# Substitutions in a minibinder against a tetratricopeptide repeat protein

The target is a tetratricopeptide repeat protein from Pseudomonadota, possibly a single domain of it. The site is a hydrophobic patch on its first two helices, bordered by polar side chains and loops.

Target sequence: MSMIDNFERMLAAGQDSPLLRYSLGLEYGKAGEHARAVEHLRNAVEQDPGYSAAWKQLGGALAETGDAEGAIAAYEKGIEAAENKGDKQAAKEMRVFLKRLQR

Starting minibinder, 73 residues: SDEEREDIEGQIYGKIGLILILIREFFDDIRSGDDEDSRERRRKIIRRLMSEIRRFIRFLRRIIEEFREAANQ

In silico complex, binder last:
């Protein structure tokens, strides 16, 4: 049974959380199902707008789907979330990804 | 039933997966430094980890109790 199946069973049992949605996004991204990753990662940041790691993963997943504008917006939100927490390393990393998308 | 056992097994592995993700986040954060902001982030990760572990133990106890009650009927 895949980890995606395990996490989906948790969702069906009502165990929804930002961590679970983030984890599903990671697993769908590893499986190459980027649209499904976007769905769950959006839900994660909807539940927790300060979840900078989820914003970063959302930006990456959106870029993989060809939605560069969505990816830029997600990285900008992620940078803001990281800076609000004083996480300069995370903000710096997302700025690199953002710059690549802006050419 | 086989379906019920498979569903419970899946939930157990899923909860273990979430705990492992938090453990990875903790060790990744250790590599980022040892200032006050880093220590506060690690404390938050540990609180989330302990919460998930307590939920996992509570879930296991519930399953064991349901198993015992079924055996007594």
């Amino acid at each position: 049974m895949s980890m995606i199946d395990n996490f989906e069973r948790m969702l069906a049992a009502g165990q929804d959380s930002p961590l679970l949605r983030y984890s599903l996004g990671l697993e769908y991204g590893k499986a190459g199902e980027h649209a499904r990753a976007v769905e769950h990662l959006r839900n994660a940041v909807e539940q927790d707008p300060g979840y900078s790691a989820a914003w970063k993963q959302l930006g990456g997943a959106l870029a993989e789907t060809g939605d560069a504008e969505g990816a830029i917006a997600a990285y900008e939100k992620g940078i803001e979330a990281a800076e609000n927490k004083g996480d300069k390393q995370a903000a710096k990393e997302m700025r690199v990804f953002l710059k690549r998308l802006q050419r | 039933s086989d379906e019920e056992r498979e569903d419970i097994e899946g939930q157990i592995y899923g909860k273990i997966g979430l705990i492992l993700i938090l453990i990875r986040e903790f060790f990744d954060d250790i590599r980022s430094g040892d200032d006050e902001d880093s220590r506060e982030r690690r404390r938050k990760i540990i609180r989330r980890l302990m919460s998930e572990i307590r939920r996992f133990i509570r879930f296991l106890r519930r399953i064991i109790e349901e198993f015992r009650e079924a055996a007594n009927q």

All structures here, and all judgments of whether binding rises, falls or holds, are computed rather than measured.

On the binder's first helix, Leu18 sits against target Phe7, Met10, Leu19 and Leu20, with Ile21 and Leu22 alongside. Earlier on that helix, Asp7, Gln11 and Lys15 face target Arg9, Met10 and Gln15. The second helix brings Glu52 to target Leu19 and Arg41 to target Asp87.

Each mutant carries two binder substitutions and is compared with the working design, meaning the best so far.

## Glutamine 11 to histidine, leucine 22 to histidine

This mutant is predicted to diminish binding sharply and is dropped. Binder Gln11 lies against target Arg9 and hydrogen bonds to target Gln15, while binder Leu22 covers target Leu19. The mutant has no reliable bound model, but histidine may be too rigid for the first job and too polar for the second.

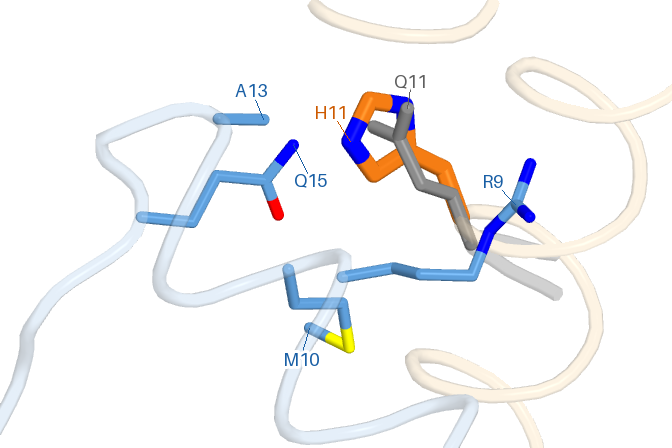
Glutamine 11 to histidine, with the old side chain in gray, the new in orange, and target Arg9, Met10, Ala13 and Gln15 in blue. Only one of the repeated predictions is pictured each time, with dashes for its possible hydrogen bonds; the text follows the consensus of the predictions, so the two can differ.

## Tyrosine 13 to leucine, leucine 22 to glutamine

The pair comes out behind in the prediction, and its placement on the target is uncertain. Binder Tyr13 only grazes target Met3 and Asn6. That makes the polar amide at position 22, facing hydrophobic target Leu19, the likelier problem, although neither substitution is tested alone.

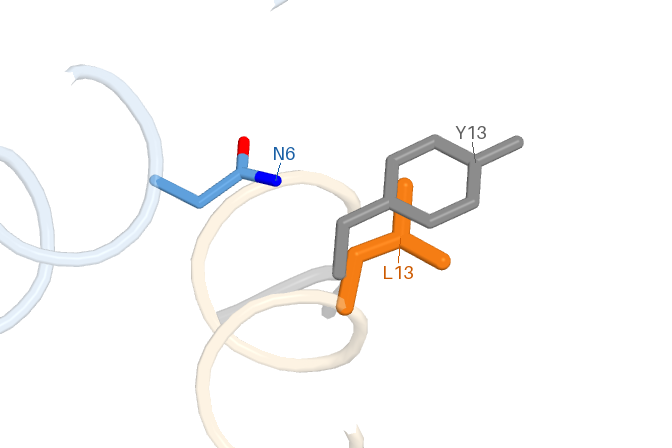
Tyrosine 13 to leucine, beside target Asn6.

## Aspartate 7 to tyrosine, leucine 18 to tyrosine

Predicted binding falls steeply, leaving no trustworthy complex. Tyrosine cannot replace the salt bridge from binder Asp7 to target Arg9. At position 18, its long ring and hydroxyl may also fit poorly where leucine nestles among target Phe7, Met10, Leu19 and Leu20.

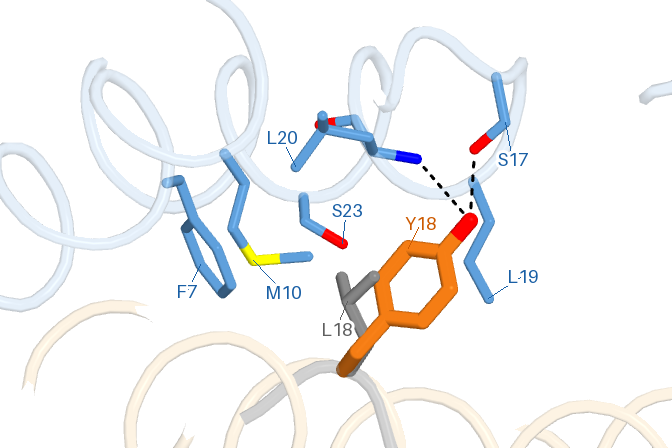
Leucine 18 to tyrosine, among target Phe7, Met10, Leu19 and Leu20.

## Aspartate 7 to proline, leucine 22 to arginine

The prediction puts this mutant far behind the starting design and cannot place it with confidence. Proline removes the charge that pairs with target Arg9 and, lacking a backbone amide hydrogen, may distort the binder's first helix. Arginine puts a charge where leucine gives target Leu19 a nonpolar partner.

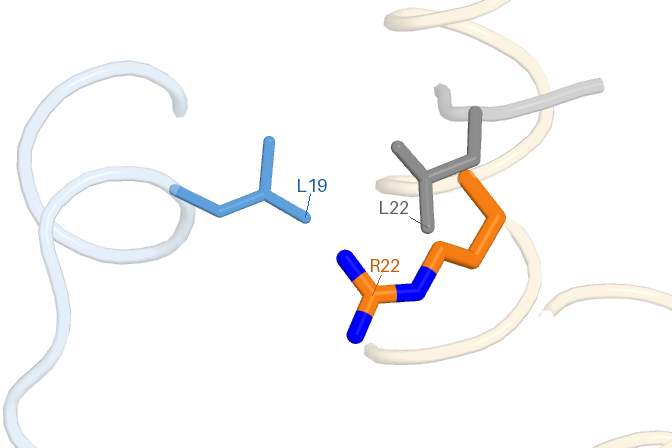
Leucine 22 to arginine, next to target Leu19.

## Glutamate 6 to arginine, lysine 15 to tryptophan

These substitutions are predicted to boost binding greatly, and the mutant becomes the working design. Binder Lys15 rests on target Met10 and hydrogen bonds to target Gln15, whereas Trp15 lies against both. Target Gln15 also loses its hydrogen bond to binder Gln11 but gains one from binder Arg55, on the second helix.

Binder Arg6, like the glutamate before it, only brushes target Met1 and Arg9. The broad indole ring, which can cover more of the patch's edge than lysine, is therefore the more plausible source of the gain, though it is not isolated. The improvement comes even with binder Asp29 now near the like charge of target Asp87.

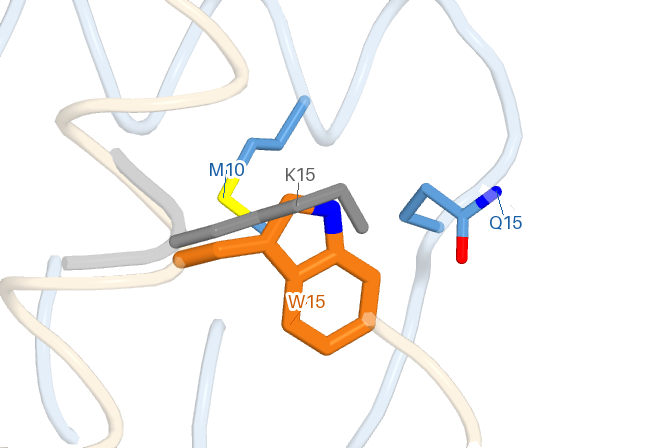
Lysine 15 to tryptophan, with target Met10 and Gln15.

## Aspartate 7 to serine, arginine 41 to tyrosine

Against the new working design, this mutant comes out far behind in the prediction. Binder Ser7 hardly reaches target Arg9, so that salt bridge is gone. Binder Arg41 forms a salt bridge with target Asp87 and a hydrogen bond to the backbone of target Gly86, while Tyr41 merely skims target Lys85 and Asp87. Losing charge pairs at both ends of the interface probably explains the drop.

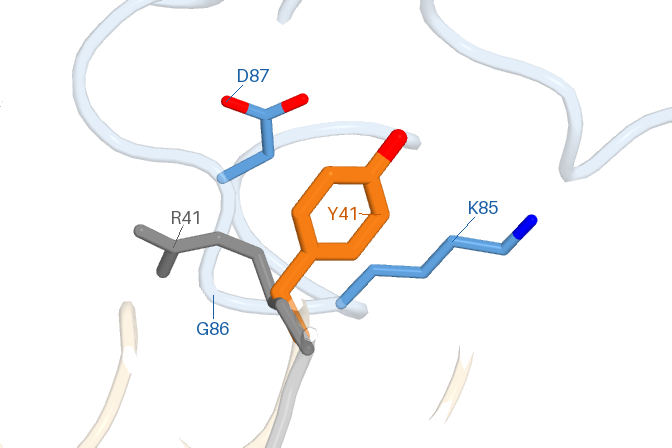
Arginine 41 to tyrosine, by target Lys85, Gly86 and Asp87.

## Glycine 10 to leucine, glycine 14 to threonine

A large loss of binding is predicted, with no dependable bound arrangement. These glycines sit one turn apart, facing the target's first helix: Gly10 near its Met1, Asn6 and Arg9, and Gly14 near its Met3, Asn6, Phe7 and Met10. Their light contacts can look like spare room, but the helices may be too close to admit branched side chains.

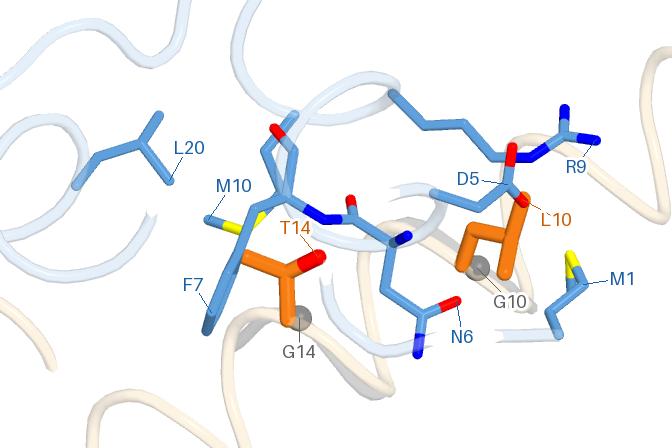
Glycine 14 to threonine and glycine 10 to leucine, overlaid on the working design's pose near target Asn6, Phe7, Arg9 and Met10.

## Aspartate 7 to glutamate, tryptophan 15 to valine

This pair is predicted to diminish binding greatly, and its contacts cannot be read reliably. Glutamate keeps the charge that pairs with target Arg9, though with a longer reach. Valine is the more drastic substitution, and is probably too short to span target Met10 and Gln15 as tryptophan does.

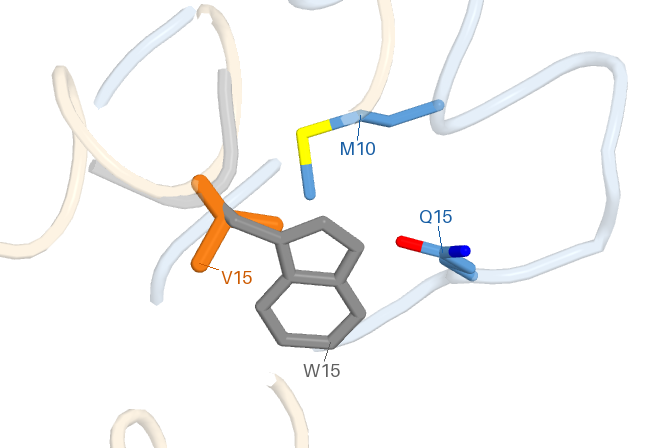
Tryptophan 15 to valine, facing target Met10 and Gln15.

## Leucine 18 to valine, arginine 55 to tyrosine

The mutant trails far behind in the prediction and finds no convincing position on the target. Valine is shorter than leucine and less comfortable in a helix, so it may underfill the patch around target Phe7 and Leu20. Replacing binder Arg55 also removes the side chain that hydrogen bonds to target Gln15.

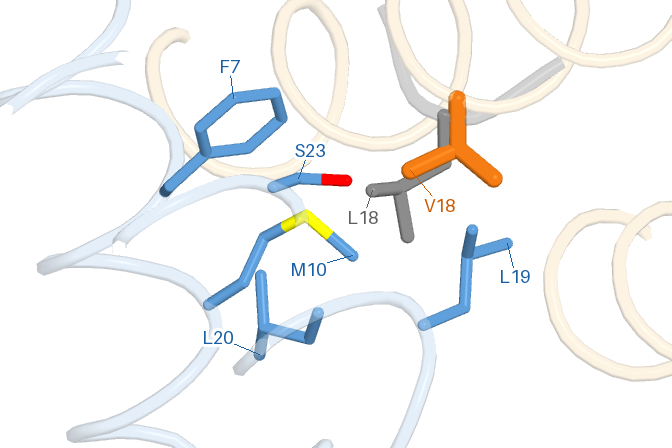
Leucine 18 to valine, superimposed on the working design's pose with target Phe7, Met10, Leu19 and Leu20.

## Isoleucine 21 to valine, glutamate 52 to leucine

The mutant comes out ahead in the prediction, and both substitutions join Arg6 and Trp15 in the working design. Binder Ile21 leans on target Ser23, whereas the smaller Val21 meets target Leu19 and Tyr22. Binder position 52 still touches target Leu19, now with a hydrocarbon side chain in place of an acidic one. Both plausibly give that leucine more hydrophobic surroundings, and their shares cannot be separated.

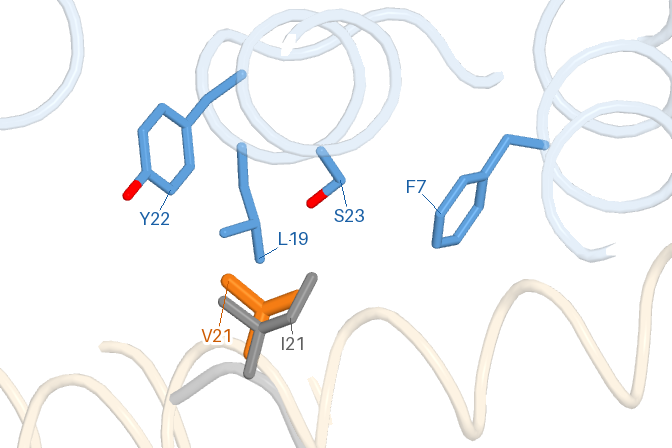
Isoleucine 21 to valine, with target Phe7, Leu19, Tyr22 and Ser23.

## Arginine 41 to tyrosine, leucine 49 to isoleucine

Binding is predicted to diminish, so the working design stands. Binder Arg41 by now hydrogen bonds to the backbone of target Lys85 and Gly86 while pairing with target Asp87. Tyr41 touches and hydrogen bonds to that aspartate but offers no positive charge. Neither side chain at binder position 49 makes lasting contact with the target.

Elsewhere, binder Trp15 gains a hydrogen bond to target Gln15 and binder Asp35 a salt bridge to target Lys88, while binder Glu25 loses its hydrogen bond to target Tyr51. The gains apparently do not cover the losses.

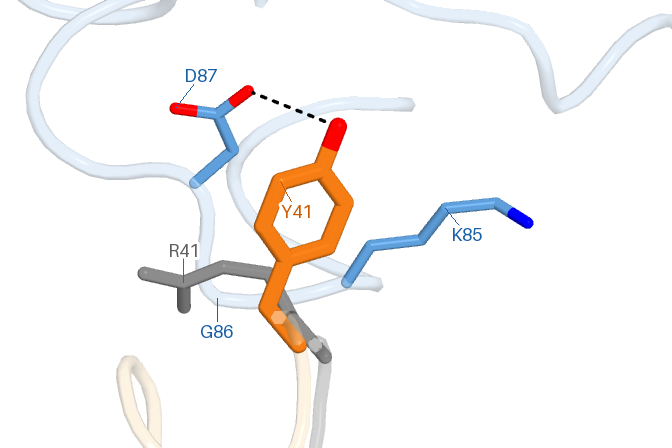
Arginine 41 to tyrosine, alongside target Lys85, Gly86 and Asp87.

## Glycine 10 to alanine, glutamate 40 to arginine

Predicted binding is essentially unchanged, and neither substitution is carried forward. Binder Ala10 settles against target Met1, Asn6 and Arg9, which glycine only grazes. Position 40 has no consistent target contact with either charge. A methyl group thus seems to fit at position 10, without evident benefit.

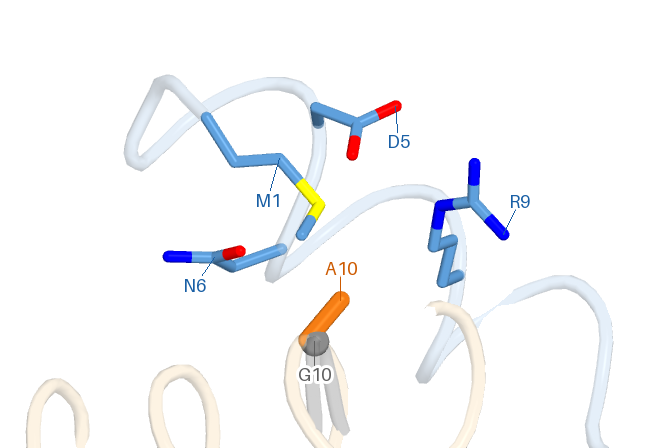
Glycine 10 to alanine, near target Met1, Asp5, Asn6 and Arg9.

## Glycine 10 to alanine, arginine 41 to tyrosine

This combination lands far behind in the prediction. Binder Ala10 again meets target Asn6 and Arg9, but binder Tyr13 loses its packing against that asparagine. Tyr41 only rests on target Lys85, without arginine's salt bridge or backbone hydrogen bonds. Since alanine is tolerated in the previous mutant, the lost arginine is the main suspect.

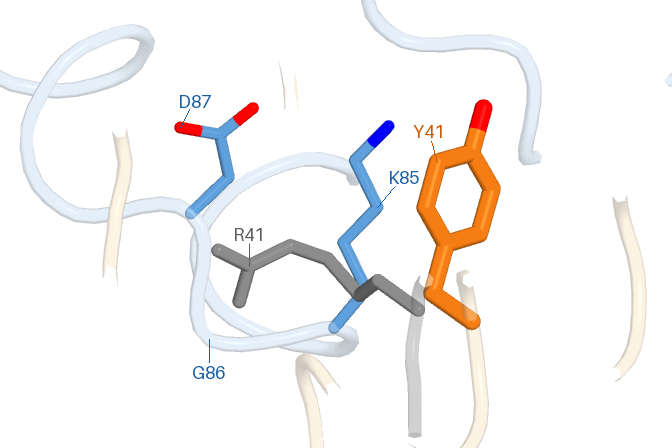
Arginine 41 to tyrosine, shown with target Lys85, Gly86 and Asp87.

## Glycine 10 to threonine, glycine 14 to leucine

These substitutions are predicted to diminish binding severely, and no clear complex emerges. Branched side chains again replace the glycines facing target Asn6 and its neighbours. Exchanging the places of leucine and threonine does not help, which supports the idea that this face of the binder must stay flat.

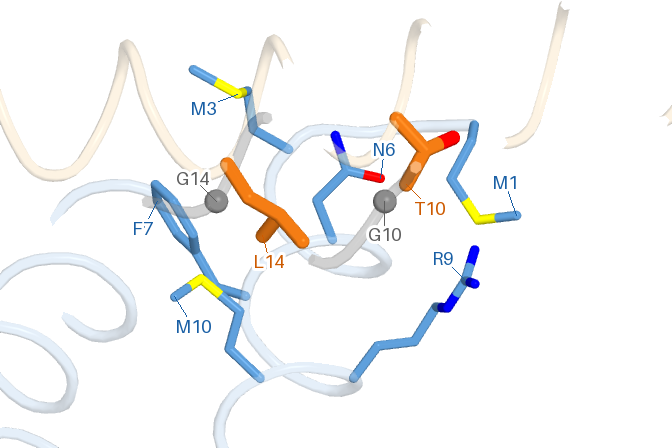
Glycine 14 to leucine and glycine 10 to threonine, opposite target Met3, Asn6, Phe7, Arg9 and Met10.

## Glutamine 11 to aspartate, leucine 18 to isoleucine

The prediction places this mutant behind the working design. Binder Asp11 trades glutamine's packing against target Arg9 and Met10 for a salt bridge to that arginine, and Ile18 keeps leucine's partners. Binder Asp7 and Glu25 gain packing against target Arg9 and Tyr51, respectively.

However, binder Tyr13 loses its hold on target Asn6, and binder Arg41 its salt bridge to target Asp87. A subtle shift in how the binder sits could be responsible, but the contacts do not single out a cause.

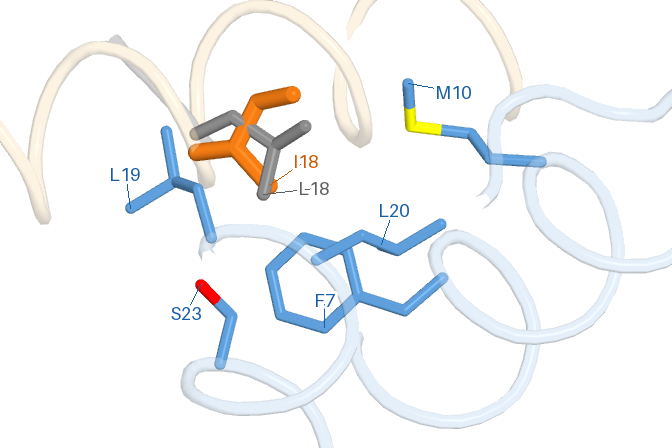
Leucine 18 to isoleucine, against target Phe7, Met10, Leu19 and Leu20.

## Glycine 10 to histidine, valine 21 to phenylalanine

Binding drops sharply in the prediction, and the bound geometry is uncertain. Both substitutions put rings where small residues sit, at position 10 opposite target Asn6 and Arg9, and at position 21 against target Leu19 and Tyr22. Either could prop the binder's first helix away from the surface.

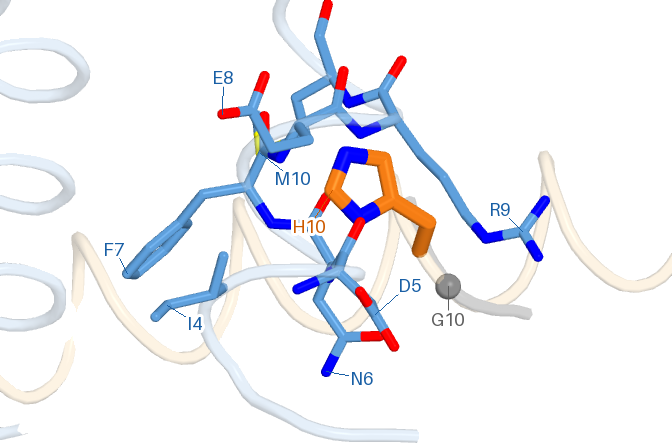
Glycine 10 to histidine, laid over the working design's pose beside target Asp5, Asn6, Arg9 and Met10.

## Leucine 18 to tyrosine, arginine 41 to leucine

Here the mutant comes out far behind in the prediction, without a credible docked structure. Tyrosine may again crowd the patch around target Phe7 and Met10. Leucine at position 41 can supply neither the charge for target Asp87 nor the side-chain hydrogen bonds to the adjoining backbone.

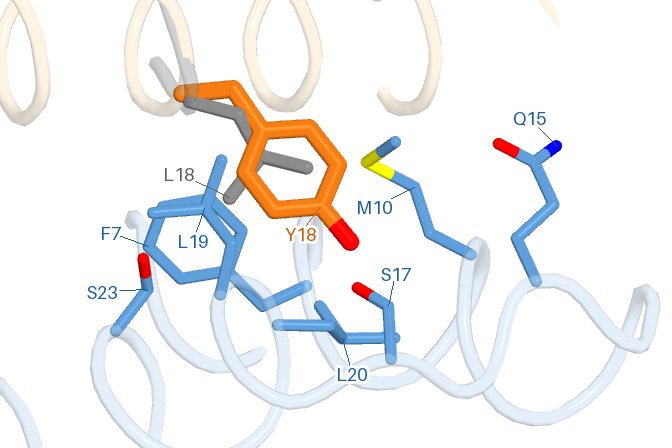
Leucine 18 to tyrosine, surrounded by target Phe7, Met10, Leu19 and Leu20.

## Leucine 18 to proline, arginine 48 to glutamate

Much weaker binding is predicted, and the binder's position is unresolved. Proline probably disrupts the first helix just where Leu18 meets the hydrophobic patch. Binder Arg48 only brushes target Leu19 and Tyr51, so its charge reversal seems the smaller concern.

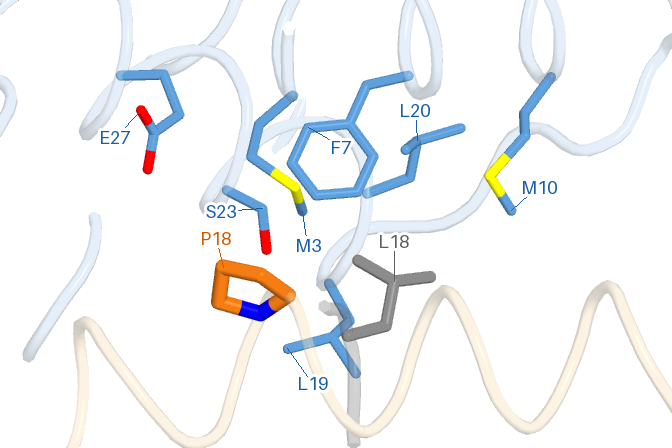
Leucine 18 to proline, near target Phe7, Met10, Leu19 and Leu20.

## Valine 21 to lysine, aspartate 37 to glutamine

The pair is predicted to diminish binding by a wide margin and yields no reliable complex. Lysine brings length and charge to valine's compact contact with target Leu19 and Tyr22, a likely mismatch. Binder Asp37 lies against target Gly86, where the longer glutamine might also disturb the fit.

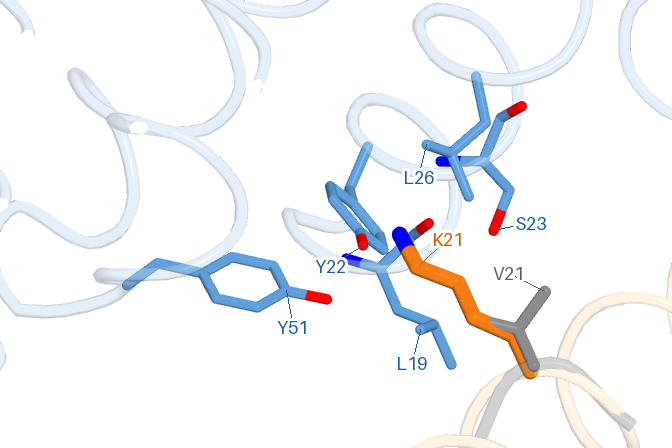
Valine 21 to lysine, placed on the working design's pose with target Leu19, Tyr22, Ser23, Leu26 and Tyr51.

## The final design and what this target wants

The best design overall combines glutamate 6 to arginine, lysine 15 to tryptophan, isoleucine 21 to valine and glutamate 52 to leucine. It comes out far ahead of the start in the prediction, with a confidently modelled interface.

Final sequence: SDEERRDIEGQIYGWIGLILVLIREFFDDIRSGDDEDSRERRRKIIRRLMSLIRRFIRFLRRIIEEFREAANQ

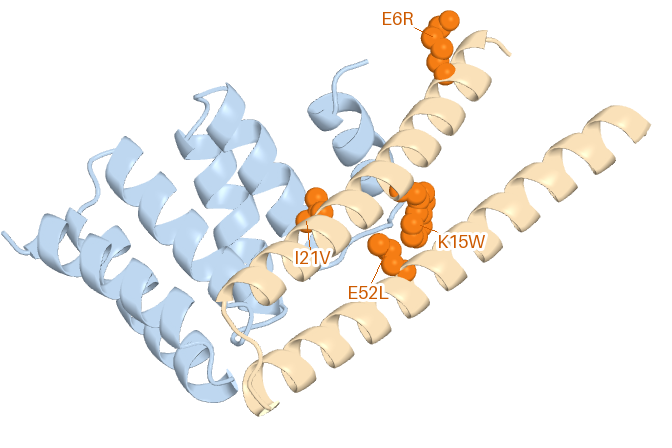
The whole final complex, with the target in pale blue, the binder in pale orange and the side chains that differ from the start as orange spheres.

The predictions favor a closely fitted hydrophobic centre, bearing in mind that each position's role is inferred from paired substitutions. Binder Leu18 suits target Phe7, Met10, Leu19 and Leu20. Aliphatic residues at binder positions 21, 22 and 52 surround target Leu19, and a broad aromatic at position 15 covers target Met10 and Gln15.

At the ends, they favor complementary charges: binder Asp7 for target Arg9, and binder Arg41 for target Asp87 and the nearby backbone. Binder Gln11, Tyr13 and Glu25 add supporting contacts. Positions 10 and 14 appear best kept as glycine, with alanine tolerated at 10.

The predictions argue against bulk at those glycines, polar or charged residues at 21 and 22, a ring at 21 and proline in the first helix. They also disfavor reshaping Leu18, shrinking Trp15 or giving up either salt bridge.